Designing a minibinder for a MarR family regulator

The binder covers a surface of helices and loops where exposed leucines and threonines lie among several arginines. That surface belongs to a DNA-binding transcriptional regulator of the MarR family from Actinomycetes.

Target sequence: MRTETDIATARRIRTGVAAYSERIRAERAGLLTLTQTAVLGQVYRHGAMTPGEIADRLRAKPQTLTRVLAALEERALISRTPDPADGRQALVTITDAGRATLRDEMHPRDVFGAALIAQELTEEERDLLTIAARLLERLAAAGDPPVRAEP

Starting binder, 74 residues: MVDFEELVEYFKKKNLVDDEEIKDFEEYYKENKEFIDKVIDKTVNAGKMSLEELAYKLAFPEQFKDEFEEYLNE

Backbone model:
């Protein structure tokens, strides 16, 4: 049945992505702490965010987030502007320096990944992987599916 | 074999955490000592997870709680 085949595909995606992510995780420049990287990455991917939205996405304690945002702001990697819809909160945005720092932090992972691709994959497999990467981005951006009953 | 103190020293050496994050991490450990000791044993000490991966997941322990509990049930 298609549902059972899709479940098997979803499992393969989950385990493969996790294994690849684990393999490349040690490859980092060390410019940011893990928490700083995660917070900066959220704002990079989603644009302007309130601190509450960032905390919700990372399931981070508010106190931890406050300190991390202060550290990033002190380094000029983020900026804060008043939220026009709610002046009691600020919108956090990434700066040009923040984008450059995040890129440099992650670059060793891309270099290592490129070496693995060159070592292990044919030209055709590289093309398929490029398509698969775009499909994964589309799945990640999709709205929530309808609620389903579970047995 | 790695214990919590060695894990913290690794985190500092690799700039995975800063001084304030270390204080939060140590406070969390004091409240969850048996859980964290078992996680270290079932992951890193069992050769099933790298130190970097454990560091990442312990930075957001509520995000990875179910995964940690799966290791403890092995």
């Amino acid at each position: 049945m298609r549902t059972e085949t899709d479940i098997a595909t979803a499992r393969r995606i989950r385990t493969g992505v996790a294994a690849y992510s684990e393999r490349i995780r040690a490859e980092r420049a060390g410019l940011l702490t893990l928490t700083q990287t995660a917070v900066l990455g959220q704002v990079y991917r989603h644009g302007a965010m309130t601190p509450g939205e960032i905390a919700d996405r990372l399931r981070a304690k508010p106190q931890t987030l406050t300190r991390v945002l202060a550290a990033l702001e002190e380094r000029a990697l983020i900026s804060r502007t008043p939220d026009p819809a709610d002046g009691r909160q600020a919108l956090v945005t990434i700066t040009d320096a923040g984008r450059a720092t995040l890129r440099d932090e992650m670059h060793p992972r891309d270099v290592f990944g490129a070496a693995l691709i060159a070592q292990e994959l044919t030209e055709e497999e590289r093309d398929l992987l490029t398509i698969a990467a775009r499909l994964l981005e589309r799945l990640a951006a999709a709205g929530d599916p309808p609620v389903r009953a579970e047995p | 074999m790695v214990d919590f103190e060695e894990l913290v020293e690794y985190f500092k050496k690799k700039n995975l955490v800063d001084d304030e994050e270390i204080k939060d991490f140590e406070e969390y450990y004091k409240e969850n000592k048996e859980f964290i000791d078992k996680v270290i044993d079932k992951t890193v000490n069992a050769g099933k997870m790298s130190l970097e991966e454990l560091a990442y997941k312990l930075a957001f322990p509520e995000q990875f709680k179910d995964e940690f509990e799966e290791y403890l049930n092995e």

Every structure and outcome here is a computed view of the interface, not an experimental measurement. Each mutant is compared with the parent sequence, the best design so far, and all substitutions are in the binder.

In the binder's third helix, Glu52 rests on target Ala26, Glu53 on the like-charged target Glu22, and Tyr56 on target Arg25 and Leu34. What do E52M, E53Y and Y56L do?

The modelled interaction gets weaker, and the mutant has no reliable pose. Losing the broad ring at 56 may outweigh any relief of charge repulsion.

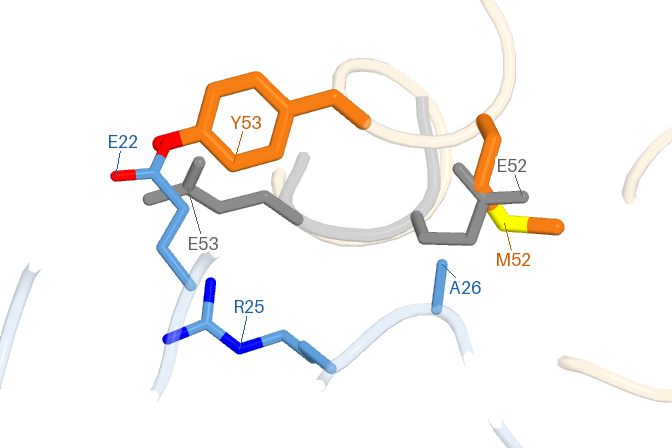
E53Y and E52M near target Glu22, Arg25 and Ala26, with old side chains gray, new ones orange and target residues blue. Only one of the repeated predictions is pictured each time, with dashes for its possible hydrogen bonds; the text follows the consensus of the predictions, so the two can differ.

Binder Asp18, in a loop, grazes target Thr33 and Gln36, while Glu21, in the second helix, hydrogen-bonds to that threonine. What follows from D18V and E21Q, together with Y56M?

The modelled interaction gets much weaker, with no dependable placement. Glutamine can still hydrogen-bond, so the missing charge or either accompanying substitution could be responsible.

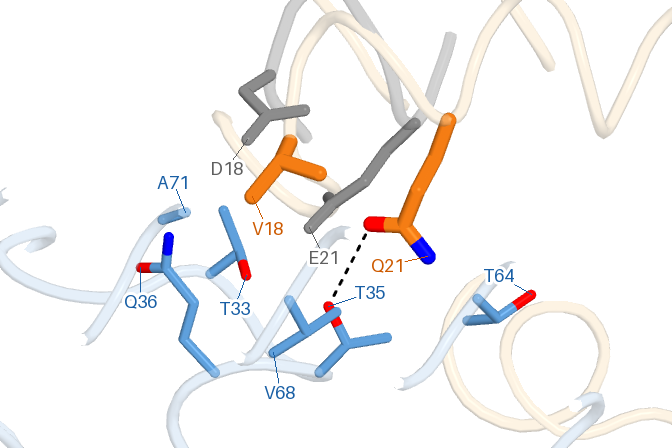
E21Q and D18V beside target Thr33, Thr35 and Gln36.

Binder Ala55 lightly touches target Leu34, and Glu62, in the fourth helix, brushes target Arg59. How do A55G and E62D fare alongside E53K, which reverses the charge facing target Glu22?

The modelled interaction weakens, leaving the pose uncertain. Glycine may loosen the third helix.

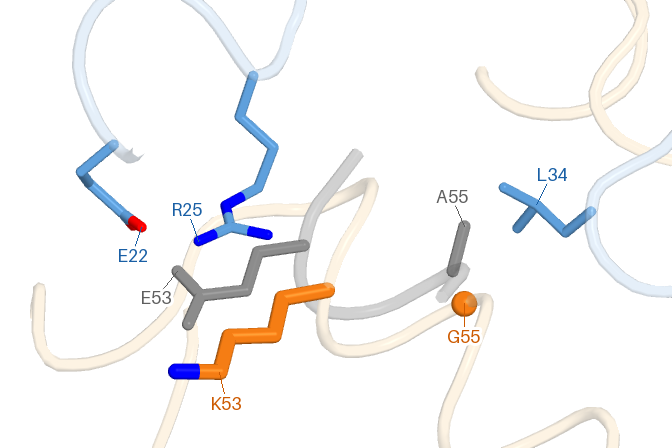
E53K and A55G with target Glu22, Arg25 and Leu34.

The binder's loop residue Asn15 hydrogen-bonds to target Arg28 and the backbone of target Gly30. What happens with N15L, E21R and E53L?

A much weaker modelled interaction results, without a trustworthy pose. Leucine's side chain cannot hydrogen-bond, and arginine brings bulk and opposite charge to position 21; either could matter.

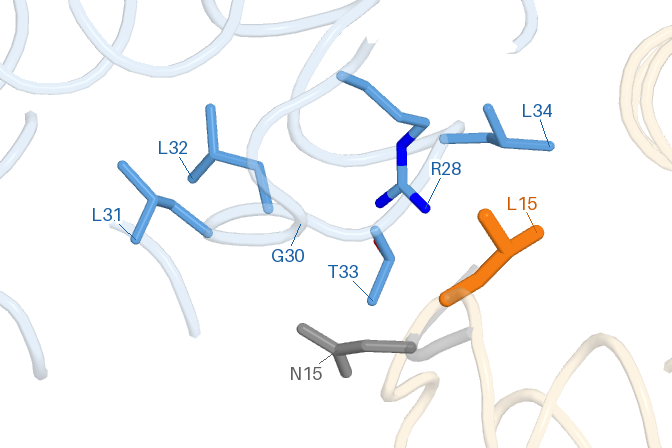
N15L overlaid on the parent's pose, near target Arg28 and Gly30.

Binder Leu16 lies against target Arg28 and Leu34, pairing backbones with the latter, and Phe60 covers target Thr35, Ala38 and Leu58. What comes of L16Q, A55L and F60I?

The modelled interaction gets weaker and the placement is unresolved. A polar residue at 16 and a smaller one at 60 plausibly erode hydrophobic packing.

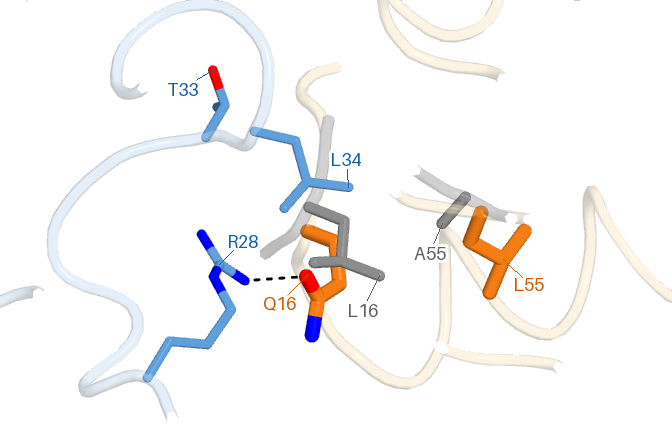
L16Q and A55L around target Arg28, Thr33 and Leu34.

Binder Glu21, Glu53 and Tyr56 meet target Thr33, Glu22 and Leu34, respectively. What about E21I, E53R and Y56D?

No convincing pose emerges, and the modelled interaction is weaker. Isoleucine cannot keep the side-chain hydrogen bond, and aspartate probably suits a leucine neighbor poorly.

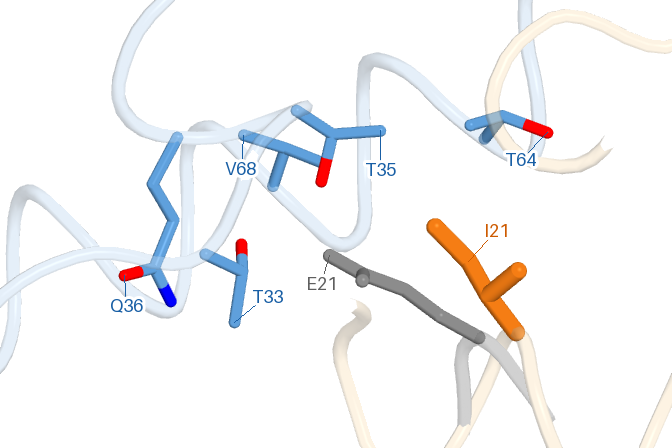
E21I near target Thr33, Thr35 and Val68.

Consider again binder Glu52 on target Ala26, Ala55 near target Leu34 and Phe60 on target Ala38. How does the mutant with E52Q, A55L and F60Y compare?

Its modelled interaction is weaker, with no settled pose. The larger residue at 55 or the added hydroxyl at 60 may fit badly.

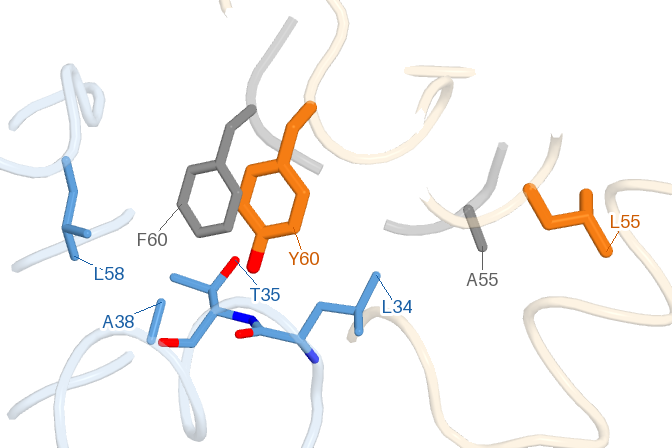
F60Y and A55L with target Leu34, Thr35, Ala38 and Leu58.

In the second helix, binder Asp24 hydrogen-bonds to target Thr64 and forms a salt bridge with target Arg67. What is the effect of D24Q with D18S and A55I?

The modelled interaction gets far weaker, and the binder cannot be placed reliably. Neutral glutamine gives up the salt bridge, a likely contributor.

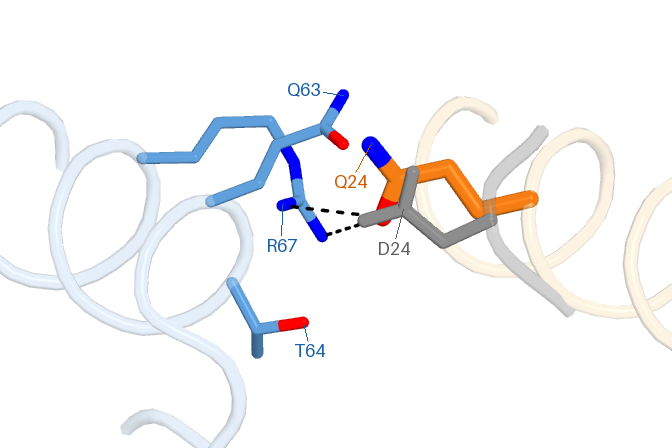
D24Q facing target Gln63, Thr64 and Arg67.

Binder Lys14, in the first helix, bonds to target Arg28 through its own backbone. What do K14Q, D18N and E52Q do?

The modelled interaction stays about the same, so the parent sequence is kept. Gln14 retains the backbone bond, Asn18 packs against target Thr33 and Gln52 still meets target Ala26, though binder Phe60 leaves target Leu58. These three positions seem to tolerate neutral amides.

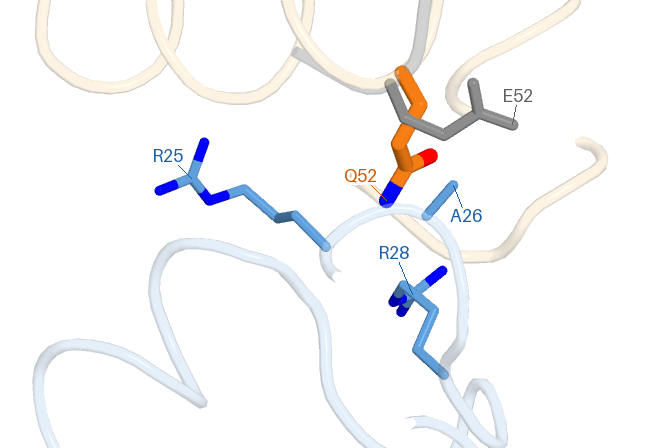
E52Q near target Arg25, Ala26 and Arg28.

Binder Lys14, Glu21 and Tyr56 engage target Arg28, Thr33 and Leu34, respectively. Where do K14E, E21L and Y56V lead?

They give a much weaker modelled interaction and no credible pose. Losing both the carboxylate at 21 and the ring at 56 is a plausible cause.

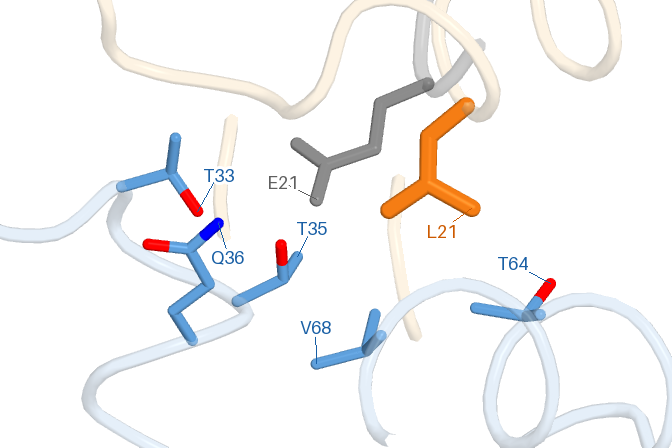
E21L beside target Thr33, Thr35 and Val68.

Binder Ala59 ends the third helix against target Leu34, just before Phe60. How do E21Y, A59Q and F60L turn out?

The modelled interaction weakens sharply, and the pose is unreliable. Tyrosine and glutamine may crowd sites that held smaller side chains.

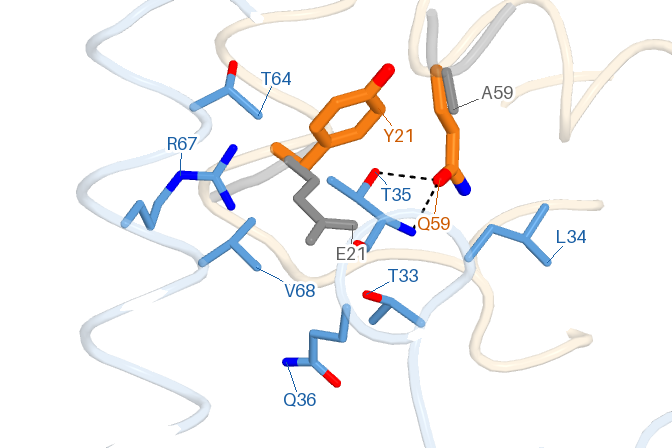
E21Y and A59Q with target Thr33, Leu34 and Val68.

Binder Gln63, in the fourth helix, only skims target Leu58 and Arg59. What happens when Q63W joins the loop substitutions L16Y and D18E?

The modelled interaction gets weaker, with the placement in doubt. The bulky new rings may be hard to accommodate.

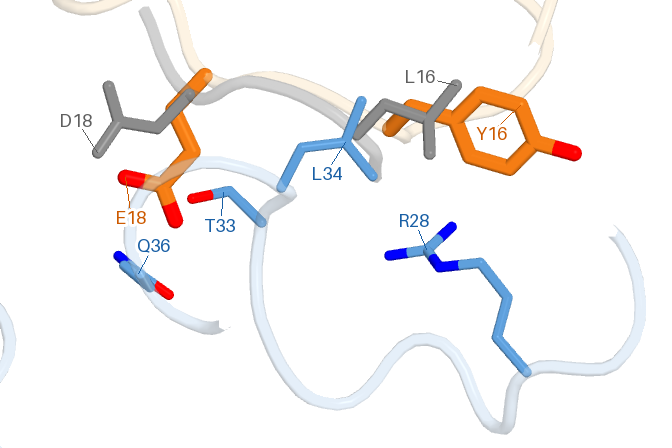
L16Y and D18E near target Arg28, Thr33, Leu34 and Gln36.

The binder's loop residue Val17 grazes target Thr33, while Tyr71, in the fourth helix, makes no lasting target contact. What do V17K, Q63E and Y71L do?

The modelled interaction gets much stronger, and this mutant becomes the parent sequence. Lys17 still only grazes the threonine, and neither Glu63 nor Leu71 steadily touches the target. Binder Glu21 gains packing on target Val68, and Phe60 shifts from target Thr35 and Leu58 to Leu34. The substituted residues' own contacts do not explain the gain.

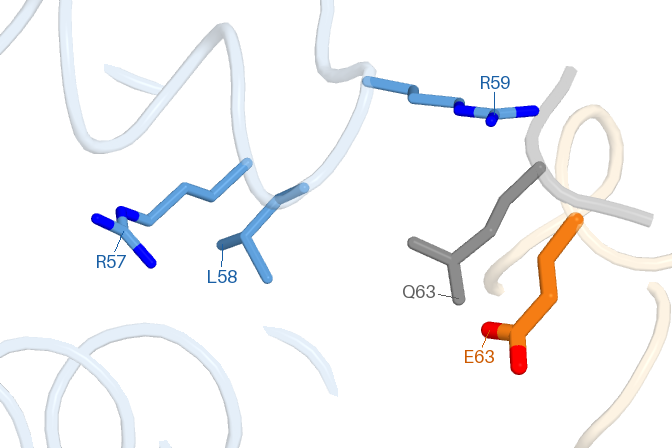
Q63E beside target Arg57, Leu58 and Arg59.

Binder Lys17 sits near target Thr33, Glu20 in the second helix brushes target Arg67, and Glu62 now lies on target Arg59. What follows from K17H, E20R and E62Y?

The modelled interaction gets far weaker. His17 skims target Thr33 and Thr35, Tyr62 keeps the arginine contact, and Arg20 presses against target Arg67. Repulsion between those like charges probably contributes.

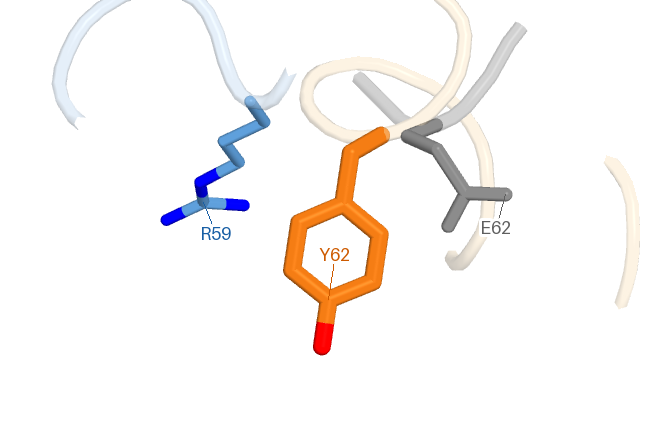
E62Y next to target Arg59.

Binder Lys14 still bonds to target Arg28, Glu53 faces target Glu22 and Ala55 grazes target Leu34. How do K14L, E53K and A55S fare?

The modelled interaction weakens, even though Lys53 forms a salt bridge with target Glu22. Leu14 keeps the backbone bond, but Ser55 loses steady contact and binder Leu16 slips off target Arg28. The lost packing may outweigh the new charge pair.

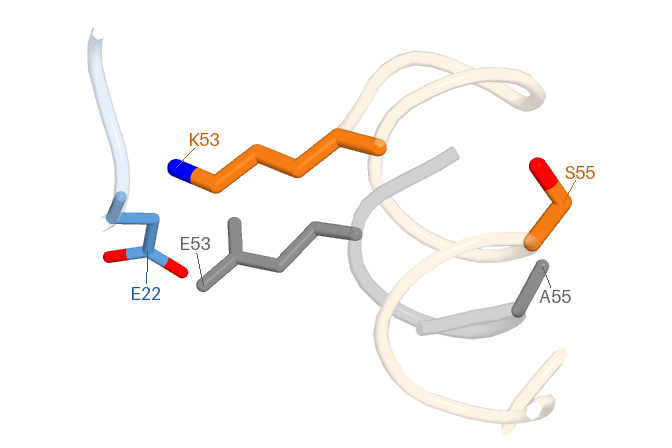
E53K and A55S, with target Glu22.

Binder Phe11, in the first helix, has no steady target contact, and neither do Glu63 and Leu71. What comes of F11Y with the reversions E63Q and L71Y?

The modelled interaction gets stronger, and the mutant becomes the parent sequence. Gln63 packs on target Leu58 and Arg59 and hydrogen-bonds to that leucine's backbone, while binder Phe60 regains target Thr35. Tyr11 and Tyr71 make no lasting contact. An amide can donate a hydrogen bond where a carboxylate cannot, which may help, though no substitution is isolated.

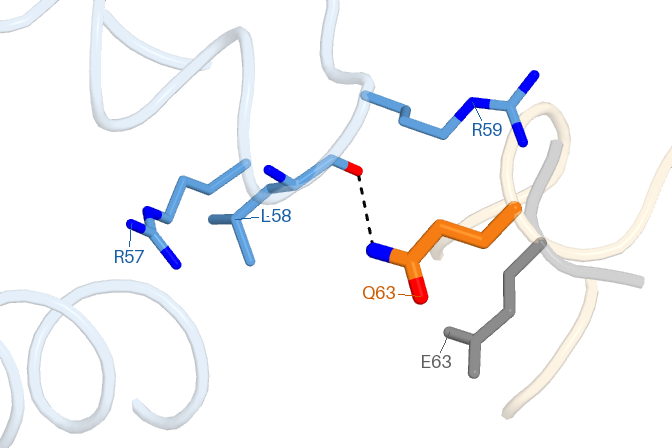
E63Q with target Arg57, Leu58 and Arg59.

Binder Leu16 spans target Arg28 and Leu34, Ala55 skims that leucine, and Gln63 holds target Leu58. What is the effect of L16I, A55I and Q63E?

A far weaker modelled interaction results. Ile16 keeps target Leu34 but loses Arg28, and neither Ile55 nor Glu63 makes steady contact. The losses at 16 and 63 probably add up.

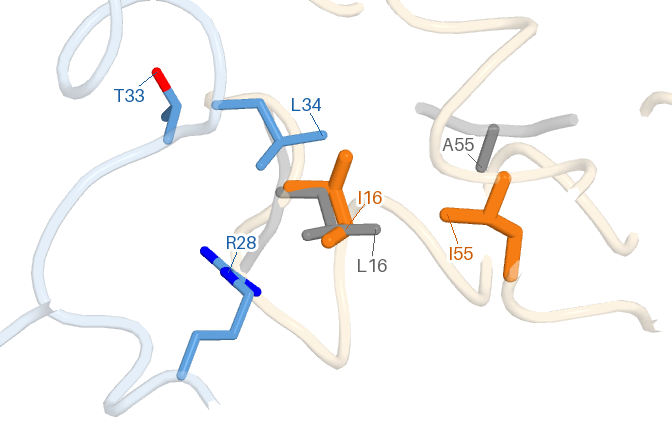
L16I and A55I around target Arg28, Thr33 and Leu34.

Binder Tyr28, in the second helix, brushes target Lys61, while Leu16 and Glu62 rest on target Arg28 and Arg59, respectively. What do L16Y, Y28E and E62W do?

The modelled interaction gets weaker. Tyr16 and Trp62 preserve the old contacts, but Glu28 has no steady partner. Elsewhere, binder Glu21 leaves target Val68, Glu53 loses a salt bridge with target Arg25, and Gln63 stops packing on target Leu58. The larger rings may nudge the binder out of position.

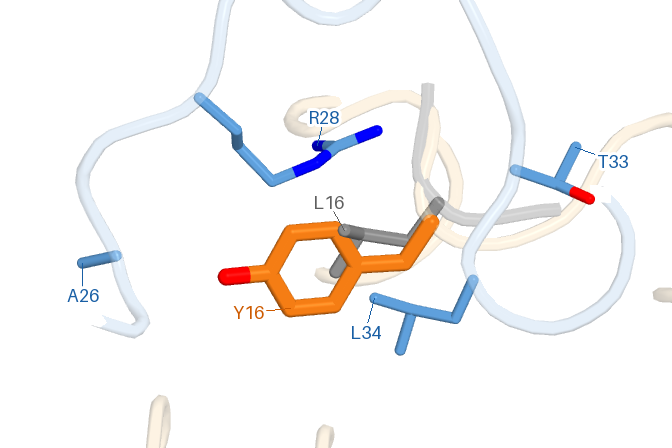
L16Y near target Ala26, Arg28, Thr33 and Leu34.

The best design differs from the start only by F11Y and V17K. Its interface is confidently predicted and its modelled interaction is much stronger, possibly through indirect effects, since neither residue makes substantial target contact.

Final binder: MVDFEELVEYYKKKNLKDDEEIKDFEEYYKENKEFIDKVIDKTVNAGKMSLEELAYKLAFPEQFKDEFEEYLNE

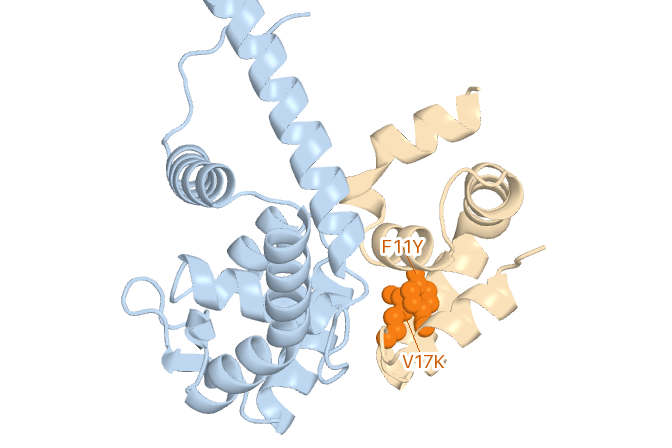
The final complex, with the target pale blue, the binder pale orange and side chains that differ from the start as orange spheres.

For this target, the predictions favor hydrophobic cover around its Leu34: leucine at binder position 16, aromatic rings at 56 and 60, and small alanines at 55 and 59. They favor polar partners around that core, with binder Asn15 bonding to target Gly30, Glu21 to target Thr33 and Gln63 to the backbone of target Leu58. Acidic side chains suit the target's arginines, with binder Glu20 and Asp24 at Arg67 and Glu53 at Arg25. Binder Lys17 and Tyr11 are worth keeping, while 14, 18 and 52 appear more forgiving.

The predictions argue against positive charge facing target Arg67, replacing binder Glu21, stripping the rings at 56 and 60, and bulk at 16, 55 or 62. Because substitutions always came in groups, each of these preferences is an inference.